# Substitutions in a minibinder against a DUF6876 domain-containing protein

The target was a bacterial DUF6876 domain-containing protein.

Target sequence: MKGHKMHLEIQDLSQFTGTQYWYKNSLFPGYTYTDGVKYVATQANAYWLMDAILSHQLIPKVKRELFQQWTLTLTENSAAVLVCDDGNDNVVMQIHIAFTDFPLSEIKMYLTNKVLLLPSEY

Starting binder sequence: NKEAIKEIKKYQYKVLSGKLPSKDDEEKLKKYAKQIGMSDKQLEFYKKNIAHVAQELEKEGLLIQ

The two are predicted to dock like this:
Amino acid sequence: MKGHKMHLEIQDLSQFTGTQYWYKNSLFPGYTYTDGVKYVATQANAYWLMDAILSHQLIPKVKRELFQQWTLTLTENSAAVLVCDDGNDNVVMQIHIAFTDFPLSEIKMYLTNKVLLLPSEY
Amino acid sequence: NKEAIKEIKKYQYKVLSGKLPSKDDEEKLKKYAKQIGMSDKQLEFYKKNIAHVAQELEKEGLLIQ
């Protein structure tokens, strides 16, 4: 699976309306992620995105937000911006990503109750 | 992979305390990151993430002691 870049289409995400399993993150074991997030991570080779989100929970102003919306948006030259907001358009953190081969121009994930999930699973 | 995760977290702790990783720290990080399946690109991104976290903590006076 590594090195294989599958088509990840936006409509593939809508199938995830809840989760059967909660998976632990190896480096940040206080957090889990859903079937939908696992699907994105495996299909888009995007475990790095989960690691980015979870590593920034070490920052108190991020960690204390009870509901976090994380948006990855592709920009010019294979770069991207990863933004955390509180769900009310208040930006908490912004991260520049110099290079990514992520296959969608945008993806959103929610972090709440220490669970990383897709909006469709919320 | 328990030992690999422990060693990666030592690197993390050092950076989050505001210290510069040594050459030995970097070599160990590369070894153990590879052991848990991180590619070179994933490792480069992880290092940049942790450095950014340290920078944000420093701005708030919250570096780990």
């Amino acid at each position: 699976m590594k090195g294989h870049k599958m088509h990840l289409e936006i409509q593939d995400l809508s199938q995830f309306t809840g989760t059967q399993y909660w998976y632990k993150n190896s480096l940040f074991p206080g957090y889990t992620y859903t079937d939908g997030v696992k699907y994105v991570a495996t299909q888009a080779n995007a475990y790095w995105l989960m690691d980015a989100i979870l590593s920034h929970q070490l920052i108190p102003k991020v960690k204390r937000e009870l509901f976090q919306q994380w948006t990855l948006t592709l920009t010019e030259n294979s770069a991207a911006v990863l933004v955390c907001d509180d769900g009310n358009d208040n930006v908490v953190m912004q991260i520049h990503i110099a290079f990514t081969d992520f296959p969608l121009s945008e993806i959103k994930m929610y972090l709440t109750n220490k669970v990383l999930l897709l909006p469709s699973e919320y | 992979n328990k030992e690999a995760i422990k060693e990666i977290k030592k690197y993390q702790y050092k950076v989050l305390s505001g210290k510069l990783p040594s050459k030995d720290d970097e070599e160990k990080l590369k070894k153990y990151a590879k052991q848990i399946g991180m590619s070179d690109k994933q490792l480069e991104f992880y290092k940049k993430n942790i450095a950014h976290v340290a920078q944000e903590l420093e701005k708030e006076g919250l570096l780990i002691q």

Every binding outcome here was computed from predicted structures, and nothing was measured.

## Step 1: serine in place of Lys9

Engineered into the starting design, serine in place of Lys9 loosened predicted binding. The lysine, in the binder's first helix, had only grazed target Leu27 and Pro29, and serine made no steady contact. The shorter side chain probably could not reach this target loop. The starting design remained the running best.

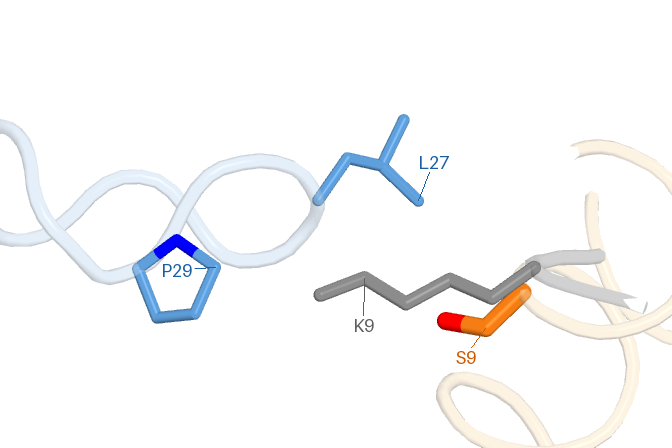
Serine (orange) in place of Lys9 (gray), with target Leu27 and Pro29 in blue. These views use one predicted model apiece and draw its polar contacts as dashes; the text counts only contacts that most of the models share.

## Step 2: glutamate in place of Phe45, leucine in place of Val53

With glutamate in place of Phe45 and leucine in place of Val53, the binder likely bound far more loosely. Both positions lay in its third helix, where Phe45 had rested against target Trp48 and Ala52, and Val53 against target Ser55, His56, Leu58 and Ile59. The variant could not be placed reliably and was dropped. A charge against a hydrophobic surface, extra bulk at position 53, or both could have been responsible.

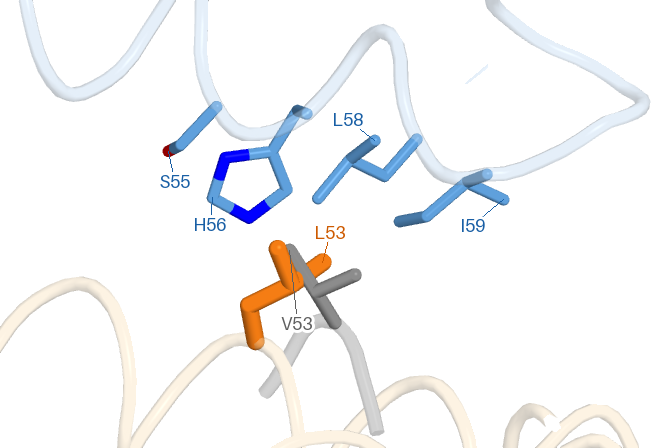
Leucine in place of Val53, with target Ser55, His56, Leu58 and Ile59.

## Step 3: leucine in place of Ile50

When leucine was put in place of Ile50, predicted affinity roughly held. This third-helix position lost its faint contact with target Ser55. Elsewhere, binder Lys9 and Gln12 gained hydrogen bonds to the backbone of target Ser26 and Leu27, respectively, while binder Glu56 left target Met93. These shifts may have offset one another, and the substitution was not kept.

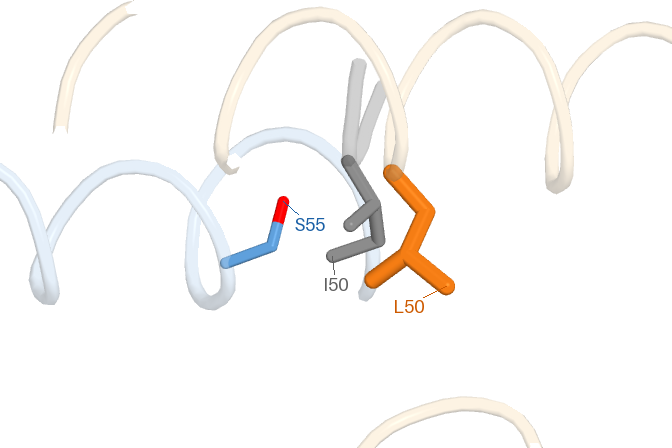
Leucine in place of Ile50, with target Ser55.

## Step 4: glutamine in place of Ser39, phenylalanine in place of Val53

What glutamine in place of Ser39 and phenylalanine in place of Val53 did to predicted binding was weaken it greatly. Ser39, in a binder loop, had made no lasting contact, whereas Val53 had been nestled against the target. No convincing bound arrangement emerged, and the pair was discarded. The aromatic ring was the likelier cause, though this step alone could not separate the two.

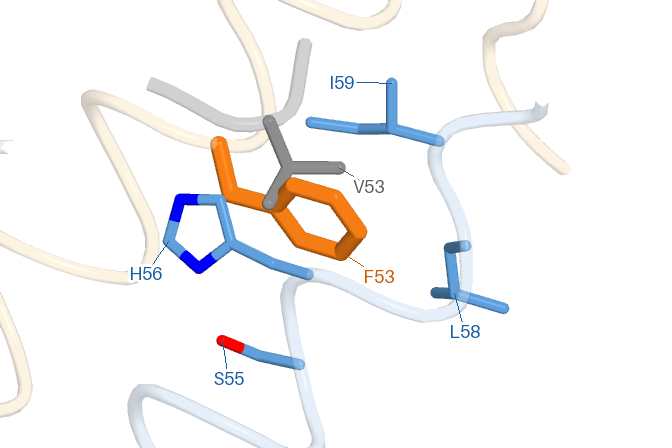
Phenylalanine in place of Val53, with target Ser55, His56, Leu58 and Ile59.

## Step 5: phenylalanine in place of Val53

The modelled interface with only phenylalanine in place of Val53 was far worse than that of the running best. The binder again lacked a reliable placement, so this substitution was damaging enough by itself. The space among target Ser55, His56, Leu58 and Ile59 seemed too small for the ring, and valine stayed.

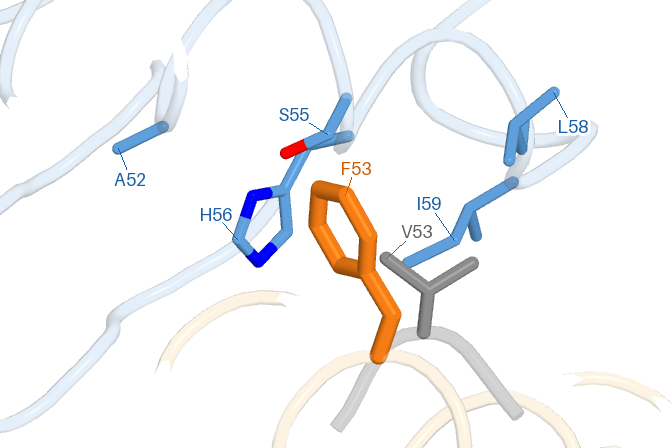
Phenylalanine in place of Val53, with target Ala52, Ser55, His56, Leu58 and Ile59.

## Step 6: glycine in place of Ile5

Introduced into the running best, glycine in place of Ile5 loosened predicted binding. The first-helix isoleucine had leaned on target Ser26, a contact that disappeared with the side chain. Glycine's flexibility may also have destabilized the helix. Isoleucine was retained.

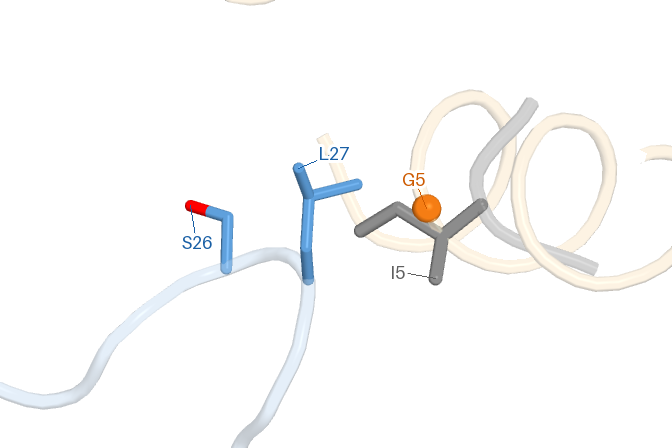
Glycine in place of Ile5, with target Ser26 and Leu27.

## Step 7: proline in place of Glu56

With proline in place of Glu56, the binder was predicted to bind far more loosely. The glutamate had lain against target Ile59 and Met93, but the variant's position on the target was uncertain. Proline cannot donate a backbone hydrogen bond and probably distorted the third helix. It was not kept.

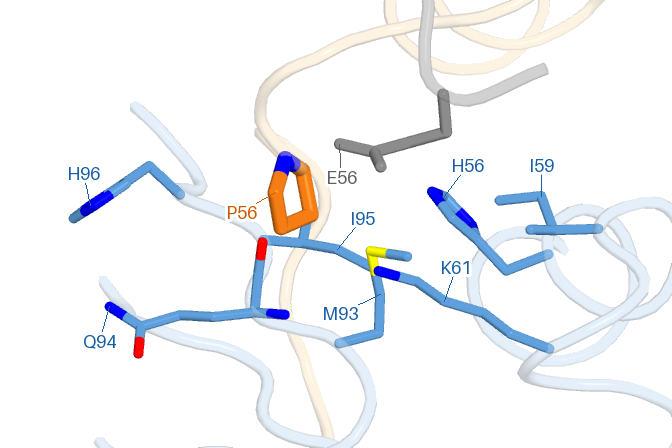
Proline in place of Glu56, overlaid on the earlier design's pose, with target His56, Ile59, Lys61 and Met93 to His96.

## Step 8: valine in place of Ile5, methionine in place of Leu57

When valine went in place of Ile5 and methionine in place of Leu57, expected affinity stayed about level. Valine preserved the contact with target Ser26. In the third helix, methionine settled against target Leu58, where leucine had only skimmed Leu58, Ile59 and Pro60. Binder Lys9 and Gln12 also gained contacts with the target loop from Ser26 to Phe28. The conservative pair appeared tolerated but was not carried forward.

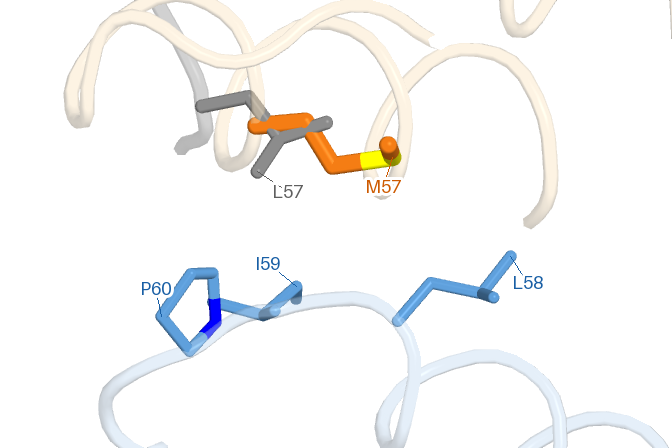
Methionine in place of Leu57, with target Leu58, Ile59 and Pro60.

## Step 9: valine in place of Phe45

What valine in place of Phe45 did to predicted binding was strengthen it. Valine kept the hydrophobic contact with target Trp48 and gave up the one with Ala52, while binder Met38 came to rest on target Leu27. The smaller side chain may have let the binder seat differently. This variant became the running best.

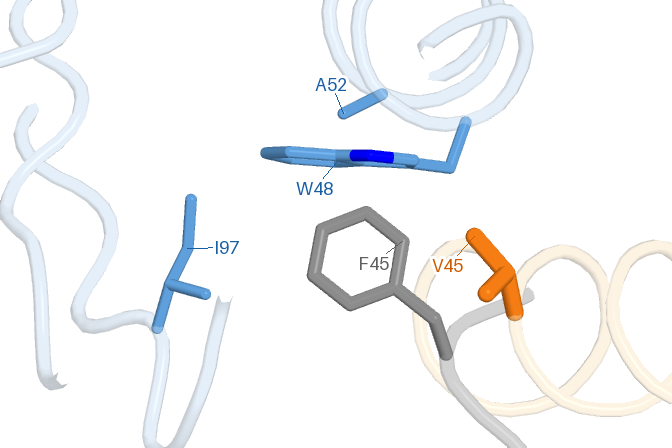
Valine in place of Phe45, with target Trp48, Ala52 and Ile97.

## Step 10: proline in place of Glu60

The computed interface for proline in place of Glu60 was much worse than that of the running best. The salt bridge to target Lys61 vanished and binder Leu62 left target Pro60, although binder Leu57 gained contact with target Ile59. Besides removing a charge, proline probably disturbed the end of the third helix and the following loop. Glutamate stayed.

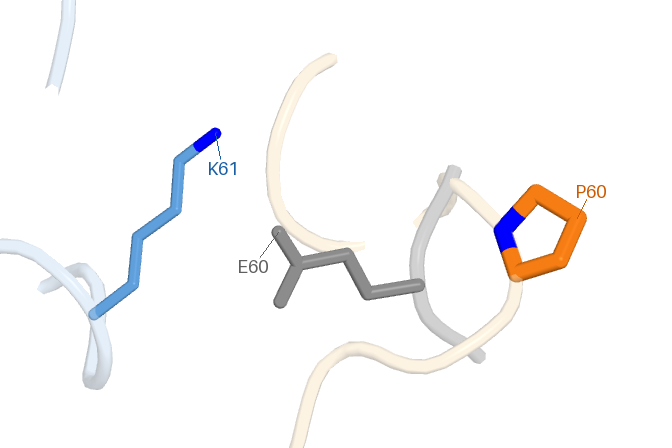
Proline in place of Glu60, with target Lys61.

## Step 11: isoleucine in place of Leu57

Built into the running best, isoleucine in place of Leu57 sharply loosened predicted binding. Isoleucine engaged target Ile59 more fully than leucine had, and binder Glu60 added packing against target Lys61, so the contacts did not explain the result. The substitution was dropped.

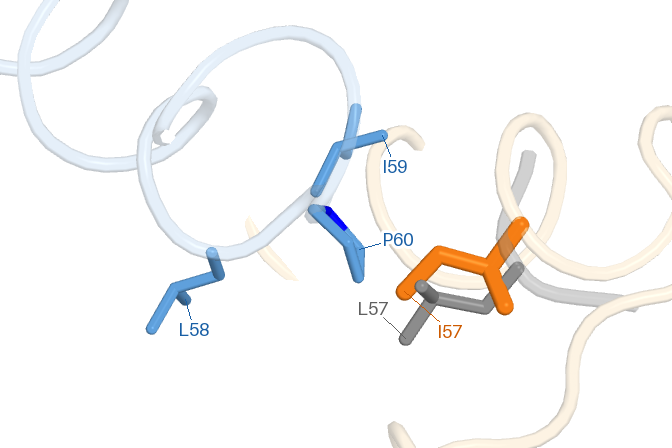
Isoleucine in place of Leu57, with target Leu58, Ile59 and Pro60.

## Step 12: alanine in place of Ile5

With alanine in place of Ile5, the binder was expected to bind more loosely. In this background both residues only brushed target Ser26. Binder Val53 gained contact with target Ser55, but binder Lys9 lost a hydrogen bond to the backbone of target Leu27. Together with the glycine result, this suggested that bulk at position 5 helped seat the first helix. Isoleucine stayed.

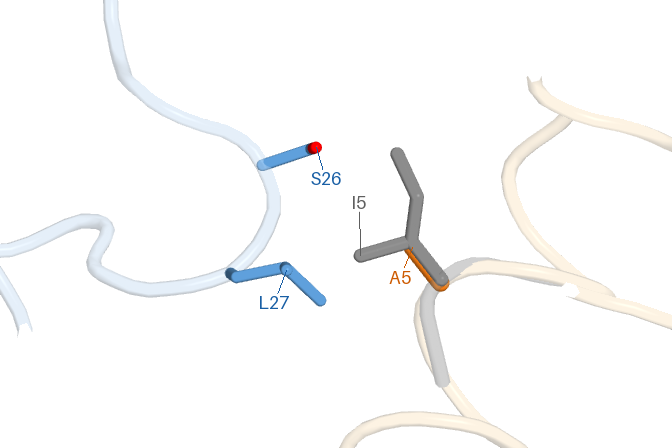
Alanine in place of Ile5, with the old binder overlaid on the new pose beside target Ser26 and Leu27.

## Step 13: arginine in place of Gln42

When arginine was put in place of Gln42, predicted affinity rose greatly. The glutamine, early in the third helix, had scarcely reached target Tyr47. Arginine lay against that residue and formed a salt bridge with target Asp51. Binder Lys41 also paired with target Asp101, while the bridge from binder Glu60 to target Lys61 was lost. A long, positive side chain appeared to suit this aromatic and acidic patch. The design with Arg42 and Val45 became the running best.

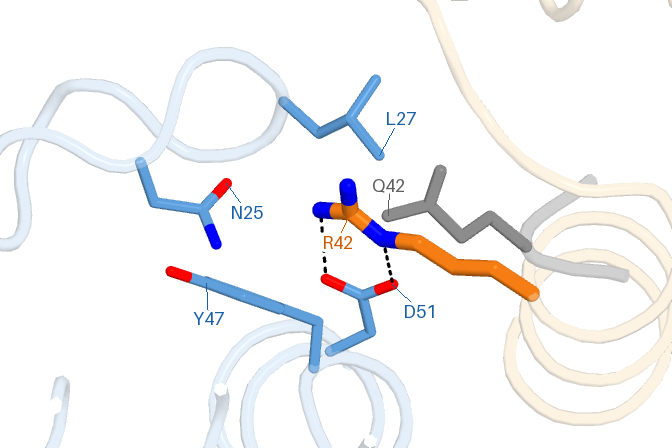
Arginine in place of Gln42, with target Asn25, Leu27, Tyr47 and Asp51.

## Step 14: valine in place of Met38, arginine in place of Val53

The predicted effect of valine in place of Met38 and arginine in place of Val53 was to weaken binding severely. The variant had no dependable pose and was discarded. Shortening the binder's loop methionine may have cost its contact with target Leu27, and arginine may have overfilled the space that Val53 had occupied. Neither effect was isolated.

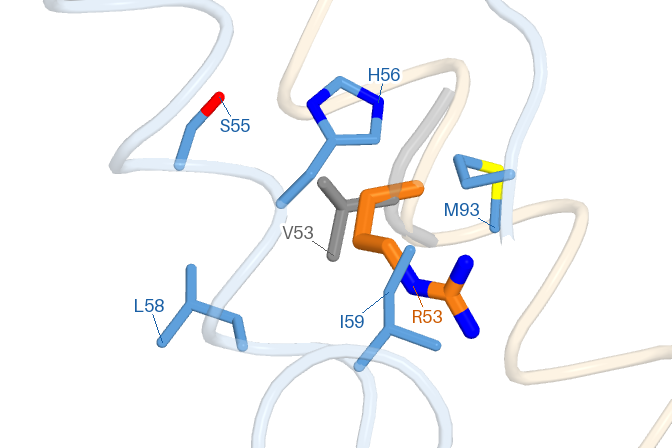
Arginine in place of Val53, overlaid on the earlier design's pose, with target Ser55, His56, Leu58, Ile59 and Met93.

## Step 15: aspartate in place of Ile36, asparagine in place of His52

The modelled interface for aspartate in place of Ile36 and asparagine in place of His52 was worse than that of the running best. In the third helix, asparagine preserved the hydrogen bond to target His56. In the second, aspartate lost isoleucine's light touch on target Leu27, and binder Met38 also left that leucine. A charge may have unsettled this hydrophobic cluster, though either substitution could have contributed. Neither was kept.

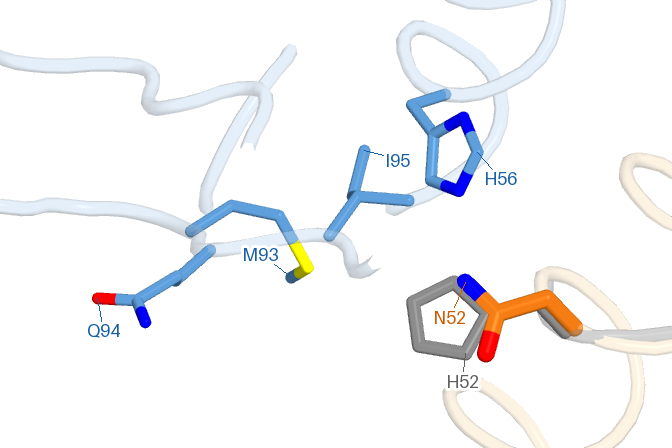
Asparagine in place of His52, with target His56, Met93, Gln94 and Ile95.

## Step 16: serine in place of Glu56, tyrosine in place of Leu57

Engineered into the running best, serine in place of Glu56 and tyrosine in place of Leu57 greatly loosened predicted binding. Serine still met target Ile59 but no longer reached Met93. Tyrosine rested on target Leu58 and hydrogen-bonded to its backbone. Lost reach or added bulk may have outweighed these new contacts, and both substitutions were dropped.

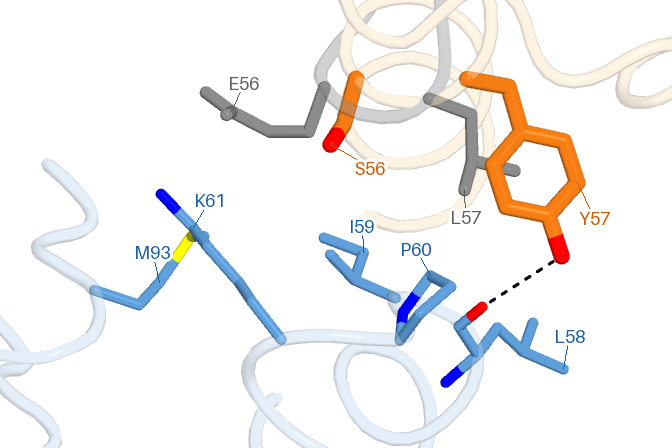
Serine in place of Glu56 and tyrosine in place of Leu57, with target Leu58 to Lys61 and Met93.

## Step 17: leucine in place of Ile8

With leucine in place of Ile8, the binder was predicted to bind more loosely. The first-helix isoleucine had sat against target Leu27, which its replacement only grazed. Since the two side chains are the same size, the position of the branch probably mattered. Isoleucine was retained.

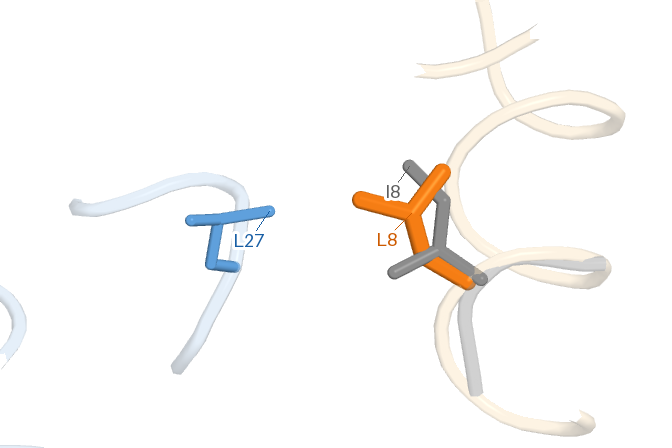
Leucine in place of Ile8, with target Leu27.

## Step 18: phenylalanine in place of Val45, leucine in place of Ile64

When phenylalanine went in place of Val45 and leucine in place of Ile64, predicted affinity rose. The restored ring contacted target Trp48 and now Ile97, rather than Ala52 as at the start. Position 64, in the binder's tail, had no steady contact before or after. Arg42 may have changed how the ring fitted, which would reconcile this result with step 9, but neither substitution could be credited alone. Both entered the running best.

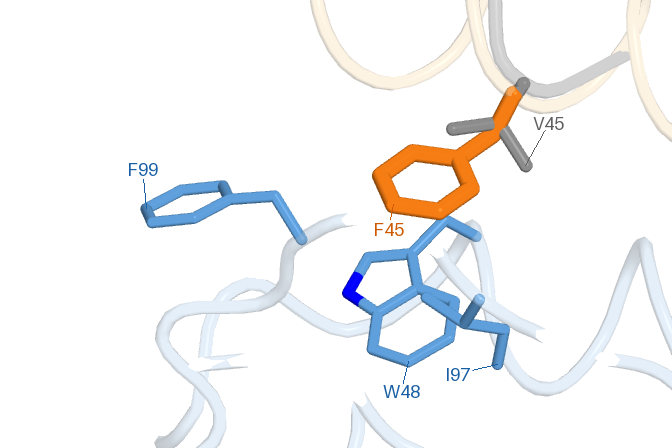
Phenylalanine in place of Val45, with target Trp48, Ile97 and Phe99.

## Step 19: tyrosine in place of Arg42

What tyrosine in place of Arg42 did to predicted binding was weaken it. Tyrosine lay against target Tyr47, Trp48 and Asp51, but offered Asp51 a hydrogen bond instead of a salt bridge. First-helix contacts also rearranged, and binder Met38 left target Leu27. Charge seemed more valuable here than broader packing, and arginine stayed.

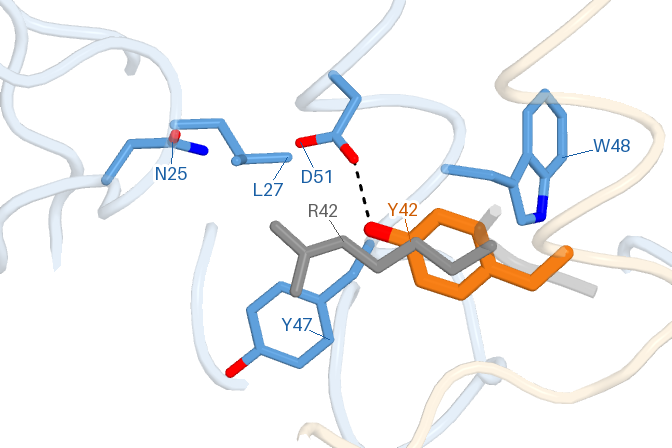
Tyrosine in place of Arg42, with target Asn25, Leu27, Tyr47, Trp48 and Asp51.

## The final design

The overall best came from step 18 and had far better predicted binding than the start. It differed only by arginine in place of Gln42 and leucine in place of Ile64.

Final binder sequence: NKEAIKEIKKYQYKVLSGKLPSKDDEEKLKKYAKQIGMSDKRLEFYKKNIAHVAQELEKEGLLLQ

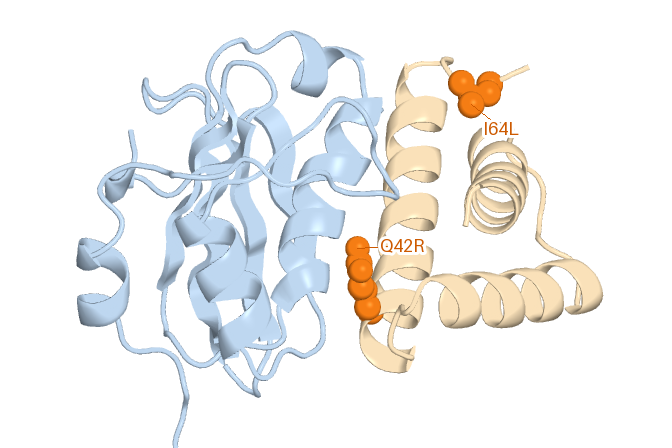
The final complex, with the target pale blue, the binder pale orange and side chains that differ from the start as orange spheres.

## What the predictions favored

The binder's third helix carried most of the confidently modelled interface. The clearest preference was for arginine at position 42, against target Tyr47 and Asp51, with neighboring Lys41 pairing with target Asp101. Position 45 suited a hydrophobic residue against target Trp48, either valine or phenylalanine depending on the background. Farther along, the favored design had His52 hydrogen-bonding to target His56, compact Val53 among target Ser55, His56, Leu58 and Ile59, long Glu56 reaching target Met93, Leu57 on target Ile59, and Glu60 paired with target Lys61.

Around target Ser26 and Leu27, the predictions favored a branched hydrophobic residue at binder position 5, isoleucine at 8 and lysine at 9, with binder Met38 and Tyr46 also covering target Leu27. They disfavored trimming positions 5 or 9 to very small residues, exchanging leucine and isoleucine at 8 or 57, putting proline in the third helix, and enlarging Val53.